# Shaping a nanobody against a Schekmanbacteria MPN domain

The target was an MPN domain-containing protein from Candidatus Schekmanbacteria, possibly a single domain of a longer chain. The site combined a helix bearing hydrophobic side chains with neighbouring strands and loops. Everything said here about structures and binding comes from computational prediction, with nothing measured.

Target sequence: MLEIPKKIFEEMIEHLRSEFPFEGCGVLAGKRNKVEKLIRLTNTKKSPTAYLADPFEQLNMLKEIEREQIEMLAIYHSHPNNEAYPSMEDIEKAFYNEQLYLIVSFLDKKNPVARIFSIVNREISEEKFKVF

Starting nanobody (VHH): QVQLQESGGGLVQAGGSLRLSCAKSGRGYSLLVMGWFRQAPGKEREFVAAITISDGTTNYADSVKGRFTILRDKGMNTAYLQMNSLEPEDTAVYYCAAVPKDWGRLKDVGFWGQGTQVTVSS

In silico complex, binder last:
């Protein structure tokens, strides 16, 4: 079960809110199941229904992950106008290995909803996370 | 699984040239970017150059602009770093790096090669 510090969770929400009406994206990184860091990424698609993280920011993230000896624990993105559930595009991006996707819906802009999923062989399973 | 293998390092006199290669092997993700980082003794790993596989767009660190050129082959399985006008300060282990075209792999934000030594003598 992924554990997210309240401060990092709030920072993630603020980042995604600042990207509205476009999808925002980034990474939650840390050790084992405990998030220690939020890495904001730029969505190069500038789209309310799709995202593609900036490739040079991804290279810098690789360097940062290696330098700090941490792991990518979850990829997060927002759905400005849809529920917090993987879209067909989100499923298509999940090619080879298990990963955690944290999706934040702004259907209710004042009360965003965050849910976390794994996608394995195009099969969606909802997971749990804890804010502390 | 993707593996990156560097070659072409070695010893060269100041003012000389070397060409590094990085080959992607194994089955796995399509790559979005291939690039080079370097690490001199006692220093942090620093960015050198990168190329976007799909369109050939390049980025360079200021310290190598005009001297280094990054290239990719048409098969998008190999990137090259042409290093001209080498200086002793370019001495480092050079690491190839790559990131997947489609974001989304939990434990594989990207890939490092093993590194190749470049030594520039005065």
């Amino acid at each position: 079960m992924l554990e997210i510090p309240k401060k990092i969770f709030e920072e993630m929400i603020e980042h995604l809110r600042s990207e509205f009406p476009f999808e925002g994206c980034g990474v939650l990184a840390g050790k084992r199941n405990k998030v220690e860091k939020l890495i904001r990424l730029t969505n190069t698609k500038k789209s309310p229904t799709a995202y593609l993280a900036d490739p040079f920011e991804q290279l810098n993230m690789l360097k940062e992950i290696e330098r700090e000896q941490i792991e990518m624990l979850a990829i997060y993105h927002s759905h400005p106008n849809n529920e917090a559930y993987p879209s067909m595009e989100d499923i298509e991006k999940a090619f080879y290995n298990e990963q955690l996707y944290l999706i934040v819906s702004f259907l209710d802009k004042k009360n965003p909803v965050a849910r976390i999923f794994s996608i394995v062989n195009r099969e969606i399973s909802e997971e749990k996370f804890k804010v502390f | 699984q993707v593996q990156l293998q560097e070659s072409g390092g070695g010893l060269v006199q100041a003012g000389g040239s070397l060409r590094l290669s990085c080959a992607k092997s194994g089955r796995g993700y399509s790559l979005l970017v291939m690039g080079w980082f370097r690490q001199a003794p006692g220093k942090e790993r620093e960015f050198v150059a990168a190329i976007t596989i799909s369109d050939g767009t390049t980025n360079y660190a200021d310290s190598v602009k005009g001297r280094f050129t990054i290239l990719r082959d048409k098969g998008m399985n190999t990137a090259y770093l042409q290093m001209n006008s080498l200086e002793p300060e370019d001495t480092a282990v050079y690491y190839c790096a790559a990131v997947p075209k489609d974001w989304g792999r939990l434990k594989d934000v990207g890939f490092w090669g093993q590194g190749t030594q470049v030594t520039v003598s005065s």

Numbering runs sequentially along each chain and follows no antibody scheme. Each variant was built on and compared with the template, meaning the best design up to that point.

## 1. G28D

The binder's G28, in CDR1, made a backbone hydrogen bond to the target's Y96. With aspartate there, predicted affinity increased, and G28D entered the template.

D28 had no steady target contact, but the binder's V33, T52 and T57 gained packing against the target's F56. The benefit was probably indirect, perhaps because replacing a flexible glycine changed how the loops sat.

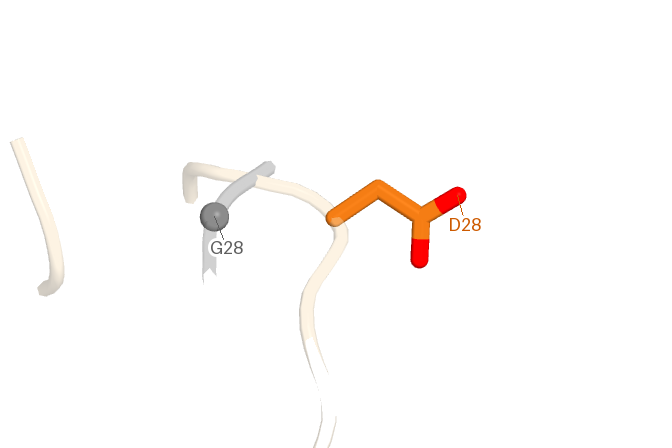
G28D, with the old binder laid onto the new pose and no target residue near enough to draw; close-ups show old side chains gray, new ones orange and target residues blue. Throughout, dashed lines are the polar contacts of just the one model drawn; the description keeps to bonds found in a majority of the models.

## 2. V99I/D102H

In CDR3, V99 lay against the target's Q58, L59 and L62, and D102 against its K93 and F95. The pair increased predicted affinity and was carried forward.

I99 kept the same partners, while H102 retained only F95. The binder's V109 also picked up the target's M72, which L106 lost. Isoleucine may fill the space beside the leucines better, and histidine may suit an aromatic neighbour, but their contributions were not separated.

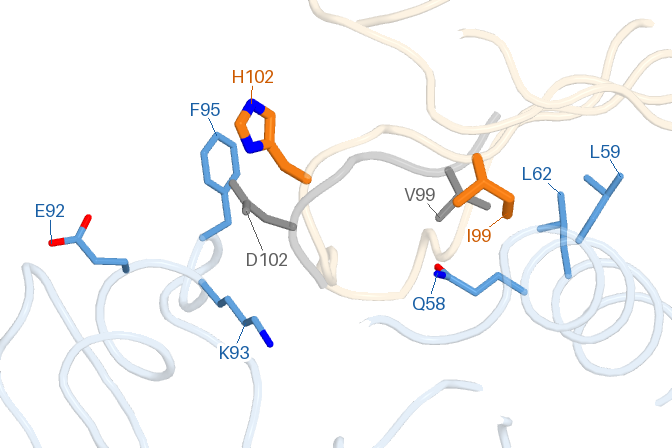
V99I/D102H beside target residues Q58, L59, L62, E92, K93 and F95.

## 3. T57S/V109R

T57 in CDR2 touched the target's F56, and V109 in CDR3 sat on its M61, L62 and M72. Predicted affinity decreased sharply, so the template stayed as it was.

S57 made no steady contact, and R109 kept only M72. The binder's V33 and A50 also lost F56, despite new framework contacts from R45 and F47. A long, charged arginine plausibly suited the hydrophobic patch poorly, though losing threonine's methyl group may also have mattered.

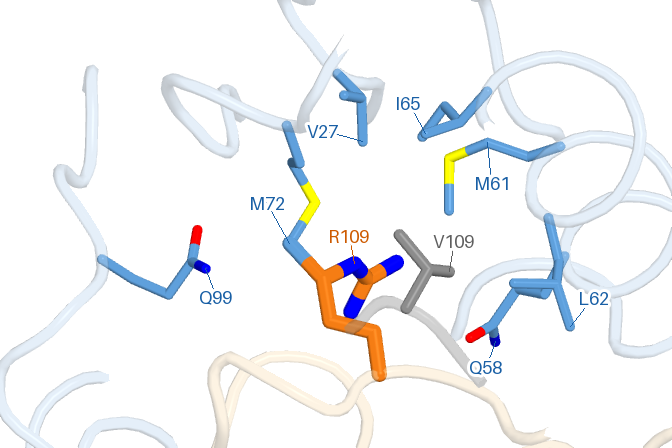
V109R with target residues including M61, L62, I65 and M72.

## 4. I51P/V109I

I51 in CDR2 only grazed the target's F56, while V109 rested on its M61, L62 and M72. A large decrease in predicted affinity followed, and both substitutions were dropped.

The complex could not be modelled with confidence. Proline may have disrupted the strand leading into CDR2, so this result says little about isoleucine at 109 alone.

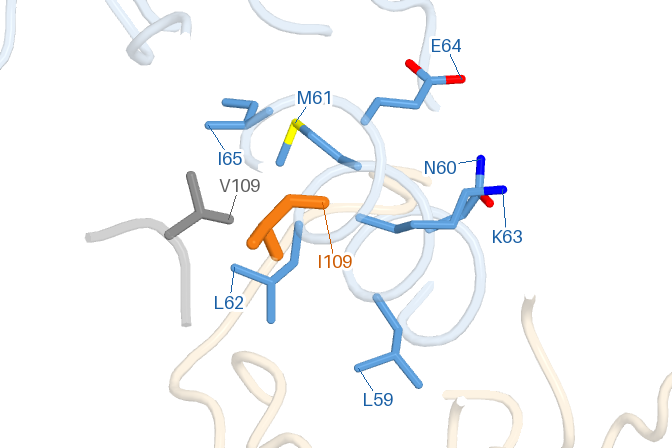
V109I, with the variant laid onto the earlier design's pose, near target residues including M61, L62 and I65.

## 5. A50P

The binder's A50, in CDR2, packed against the target's F56. Proline decreased predicted affinity steeply and was not kept.

P50 still touched F56, and the binder's F47 gained the target's L59, so the contacts did not explain the loss. Backbone strain is one possibility, since proline lacks the amide hydrogen used in strand pairing.

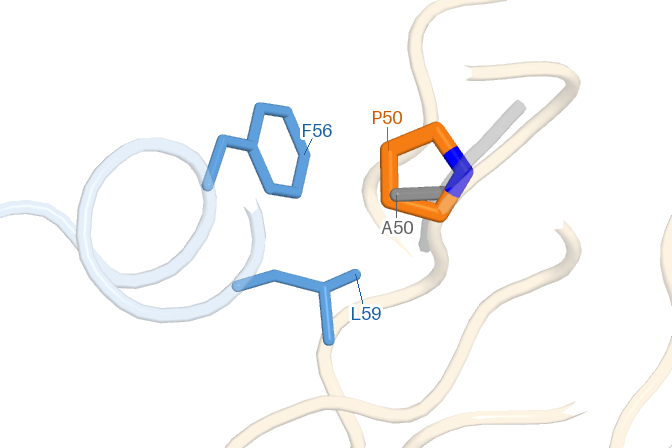
A50P beside the target's F56 and L59.

## 6. I99A

The binder's I99 contacted Q58, L59 and L62 on the target helix. Predicted affinity decreased with alanine, and isoleucine stayed.

A99 barely reached Q58 and L59 and lost L62. The short side chain probably left a gap, which a new backbone hydrogen bond between the binder's R45 and the target's K63 did not offset.

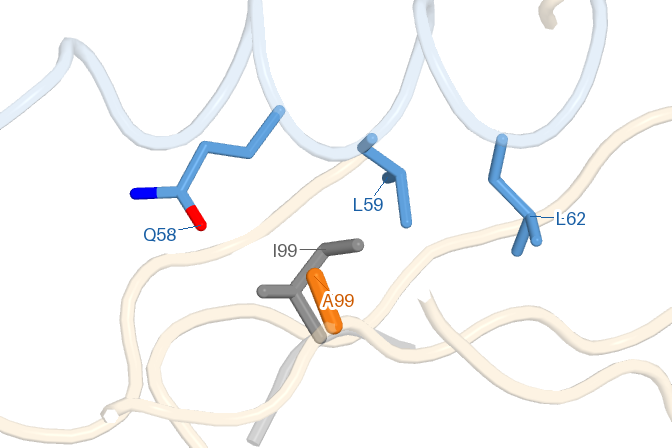
I99A facing the target's Q58, L59 and L62.

## 7. A98G

A98 in CDR3 lightly brushed the target's L59 and L62. The glycine variant showed a decrease in predicted affinity and was set aside.

Those faint contacts persisted, leaving no obvious cause at the interface. Glycine may have loosened the base of the loop.

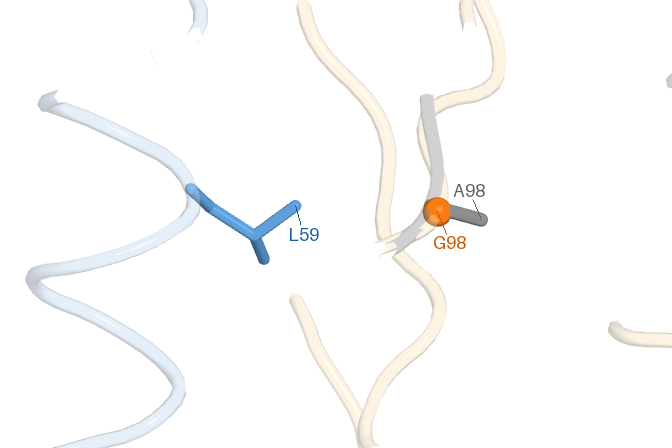
A98G near the target's L59.

## 8. R105S

R105 in CDR3 leaned on the target's Y96. Serine increased predicted affinity, and this variant became the template.

S105 made only glancing contact with the target's M72, Y96 and Q99, so new packing did not account for the gain. Removing a bulky, flexible side chain may have helped CDR3 settle.

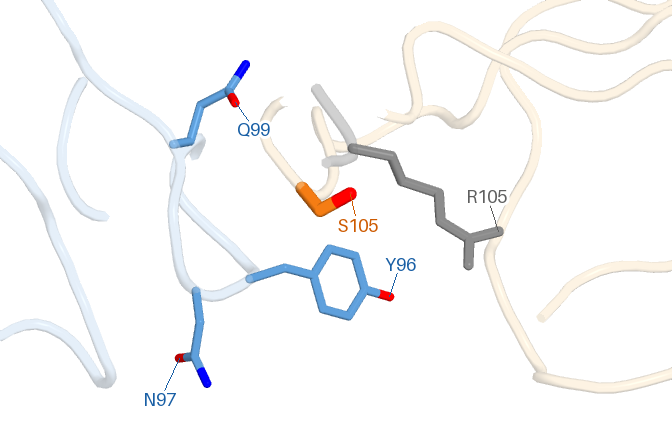
R105S beside the target's Y96, N97 and Q99.

## 9. V33Y

V33 in CDR1 nestled against the target's P55 and F56. With tyrosine, predicted affinity decreased greatly, and valine was retained.

No reliable binding arrangement emerged. The aromatic ring was probably too large for a position so close to the helix.

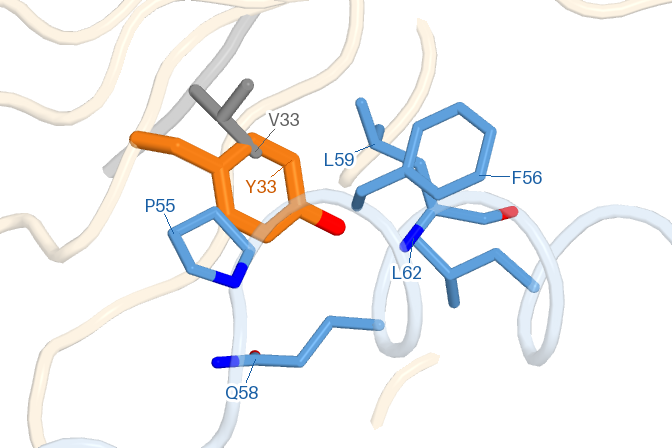
V33Y with the target's P55, F56, Q58, L59 and L62.

## 10. V33M/T57M

The binder's V33 touched the target's P55 and F56, and its T57 also touched F56. This pair brought a steep decrease in predicted affinity and was discarded.

Again the model could not place the binder confidently. Crowding at 33 would fit both methionine and tyrosine, although T57M could have contributed.

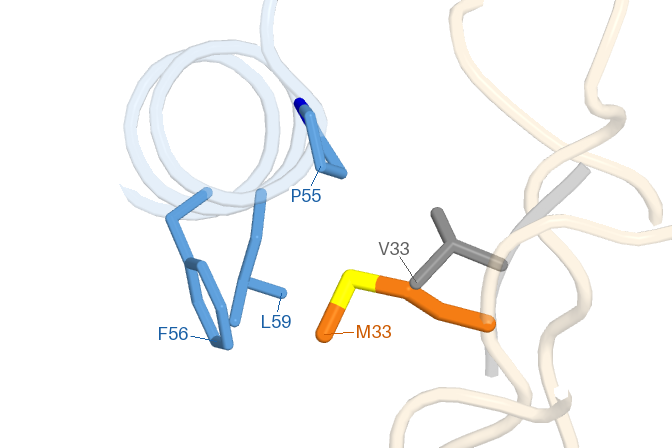
V33M near the target's P55, F56 and L59.

## 11. W103R

W103 in CDR3 reached the target's V27, L41, A53, Q58, M72 and I75, a mostly hydrophobic pocket. Predicted affinity decreased heavily with arginine, leaving the template unchanged.

R103 kept only M72 from that set, and it also packed against the target's Y96 and made a backbone hydrogen bond to it. The binder's V33, A50 and T52 all lost the target's F56. The tryptophan ring had apparently anchored the wider interface in a way that a charged chain could not.

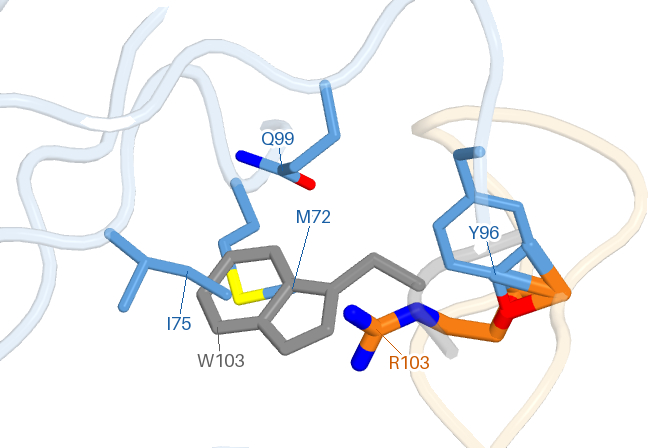
W103R, with the old binder laid onto the new pose, beside the target's M72, I75, Y96 and Q99.

## 12. G35D

G35, at the end of CDR1, scarcely touched the target's L59. Aspartate caused a large decrease in predicted affinity and was rejected.

The predicted complex was too uncertain to interpret. Glycine probably left room for L59, whereas aspartate would put both bulk and charge beside it.

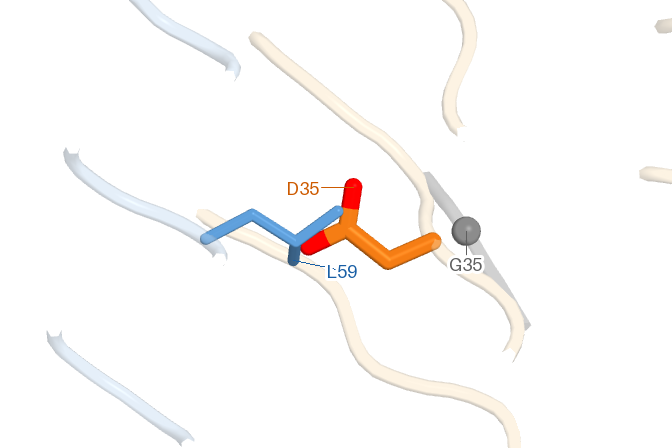
G35D, with the variant laid onto the earlier design's pose, next to the target's L59.

## 13. L32S/L106N

L32 in CDR1 contacted the target's P55, and L106 in CDR3 its E98 and Q99. Together the substitutions decreased predicted affinity, so both leucines remained.

S32 had no steady partner. N106 packed against the target's Y96 and formed a backbone hydrogen bond to its Q99, while the binder's W103 gained a hydrogen bond to the target's Q58. These bonds seemingly did not repay the lost leucine packing, though either position could be responsible.

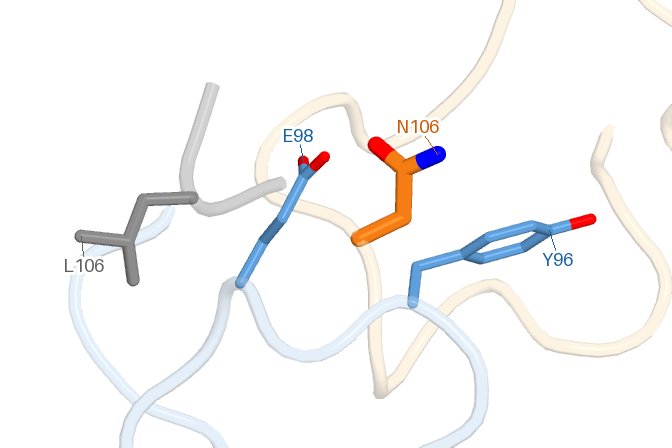
L106N, with the old binder laid onto the new pose, near the target's Y96 and E98.

## 14. H102M/F111Y

In CDR3, H102 rested on the target's F95, and F111 just brushed its L62. Predicted affinity decreased, and neither substitution was adopted.

M102 and Y111 kept the same partners, so the contacts revealed no cause for the loss.

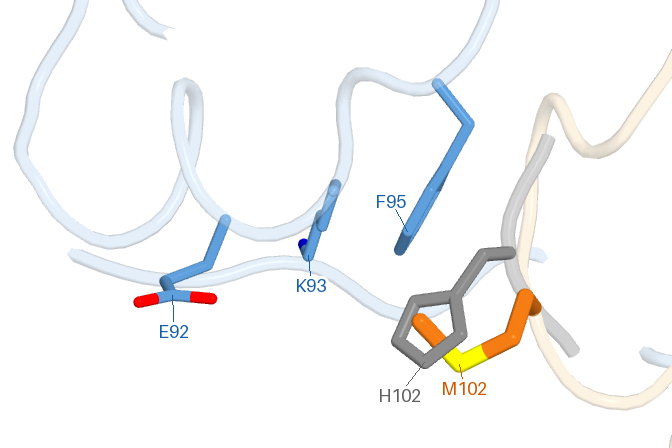
H102M beside the target's E92, K93 and F95.

## 15. T58V/W103Q

The binder's T58, in CDR2, grazed the target's F56, while its W103 occupied the hydrophobic pocket. The result was a sharp decrease in predicted affinity, and the template stood.

V58 still grazed F56, but Q103 had no steady contact. Given the W103R result, losing tryptophan was the likelier cause.

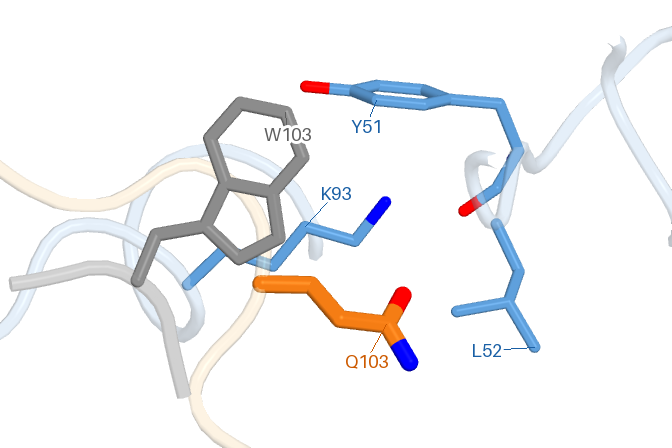
W103Q, with the old binder laid onto the new pose, near the target's Y51, L52 and K93.

## 16. T57I/G104I

The binder's T57 packed against the target's F56, and G104 in CDR3 skimmed its Y96, N97 and Q99. Predicted affinity was essentially unchanged, and the template was kept.

Both isoleucines retained those contacts, and the binder's W103 gained a hydrogen bond to the target's Q58. These positions appeared to tolerate extra bulk, at least together.

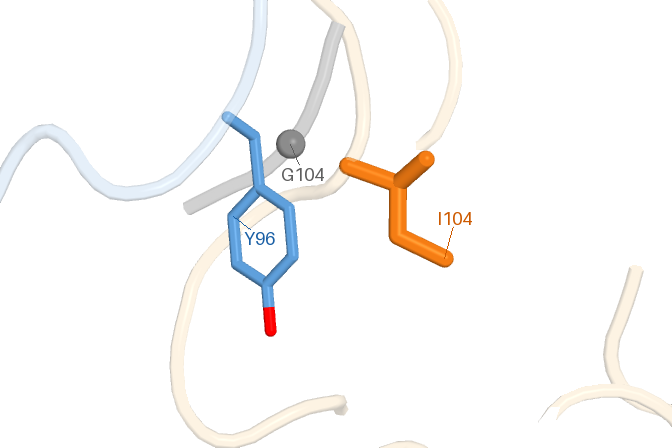
G104I next to the target's Y96.

## What this target wants from a binder

The best design was variant 8, carrying G28D/V99I/D102H/R105S. It had a confidently modelled interface and a large increase in predicted affinity over the start.

Final sequence: QVQLQESGGGLVQAGGSLRLSCAKSGRDYSLLVMGWFRQAPGKEREFVAAITISDGTTNYADSVKGRFTILRDKGMNTAYLQMNSLEPEDTAVYYCAAIPKHWGSLKDVGFWGQGTQVTVSS

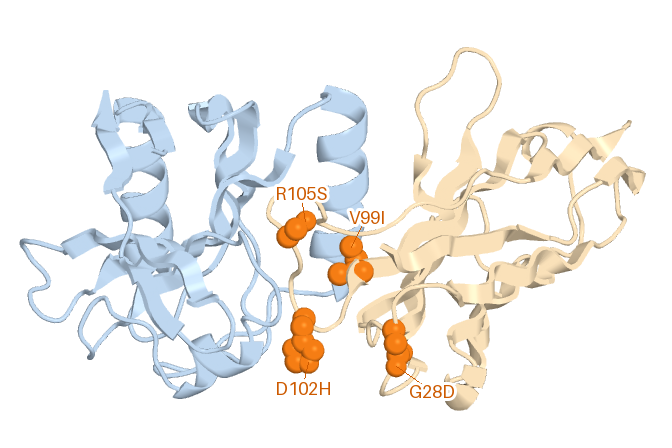
The whole final complex, with the target pale blue, the binder pale orange and side chains that differ from the start as orange spheres.

The predictions favored hydrophobic packing in two neighbouring areas. One was the pocket lined by the target's V27, L41, A53, M72 and I75, which suited the binder's large aromatic W103. The other was the helix. There the binder's L32, V33, A50, T52, T57 and N59 gathered around the target's P55 and F56, with compact valine preferred at 33. Further along, the target's L59 and L62 favored a branched aliphatic residue at binder position 99, supported by V109 and framework residues F37 and W112.

At the edges, the models preferred aspartate at binder position 28 and serine at 105, though neither packed firmly against the target. Histidine at 102 lay against the target's F95, but its contribution was never isolated.

The predictions argued against arginine or glutamine in place of W103, bulk at 33, aspartate at 35, proline at 50, and trimming 98 or 99. Extra hydrogen bonds did not rescue variants that gave up hydrophobic packing.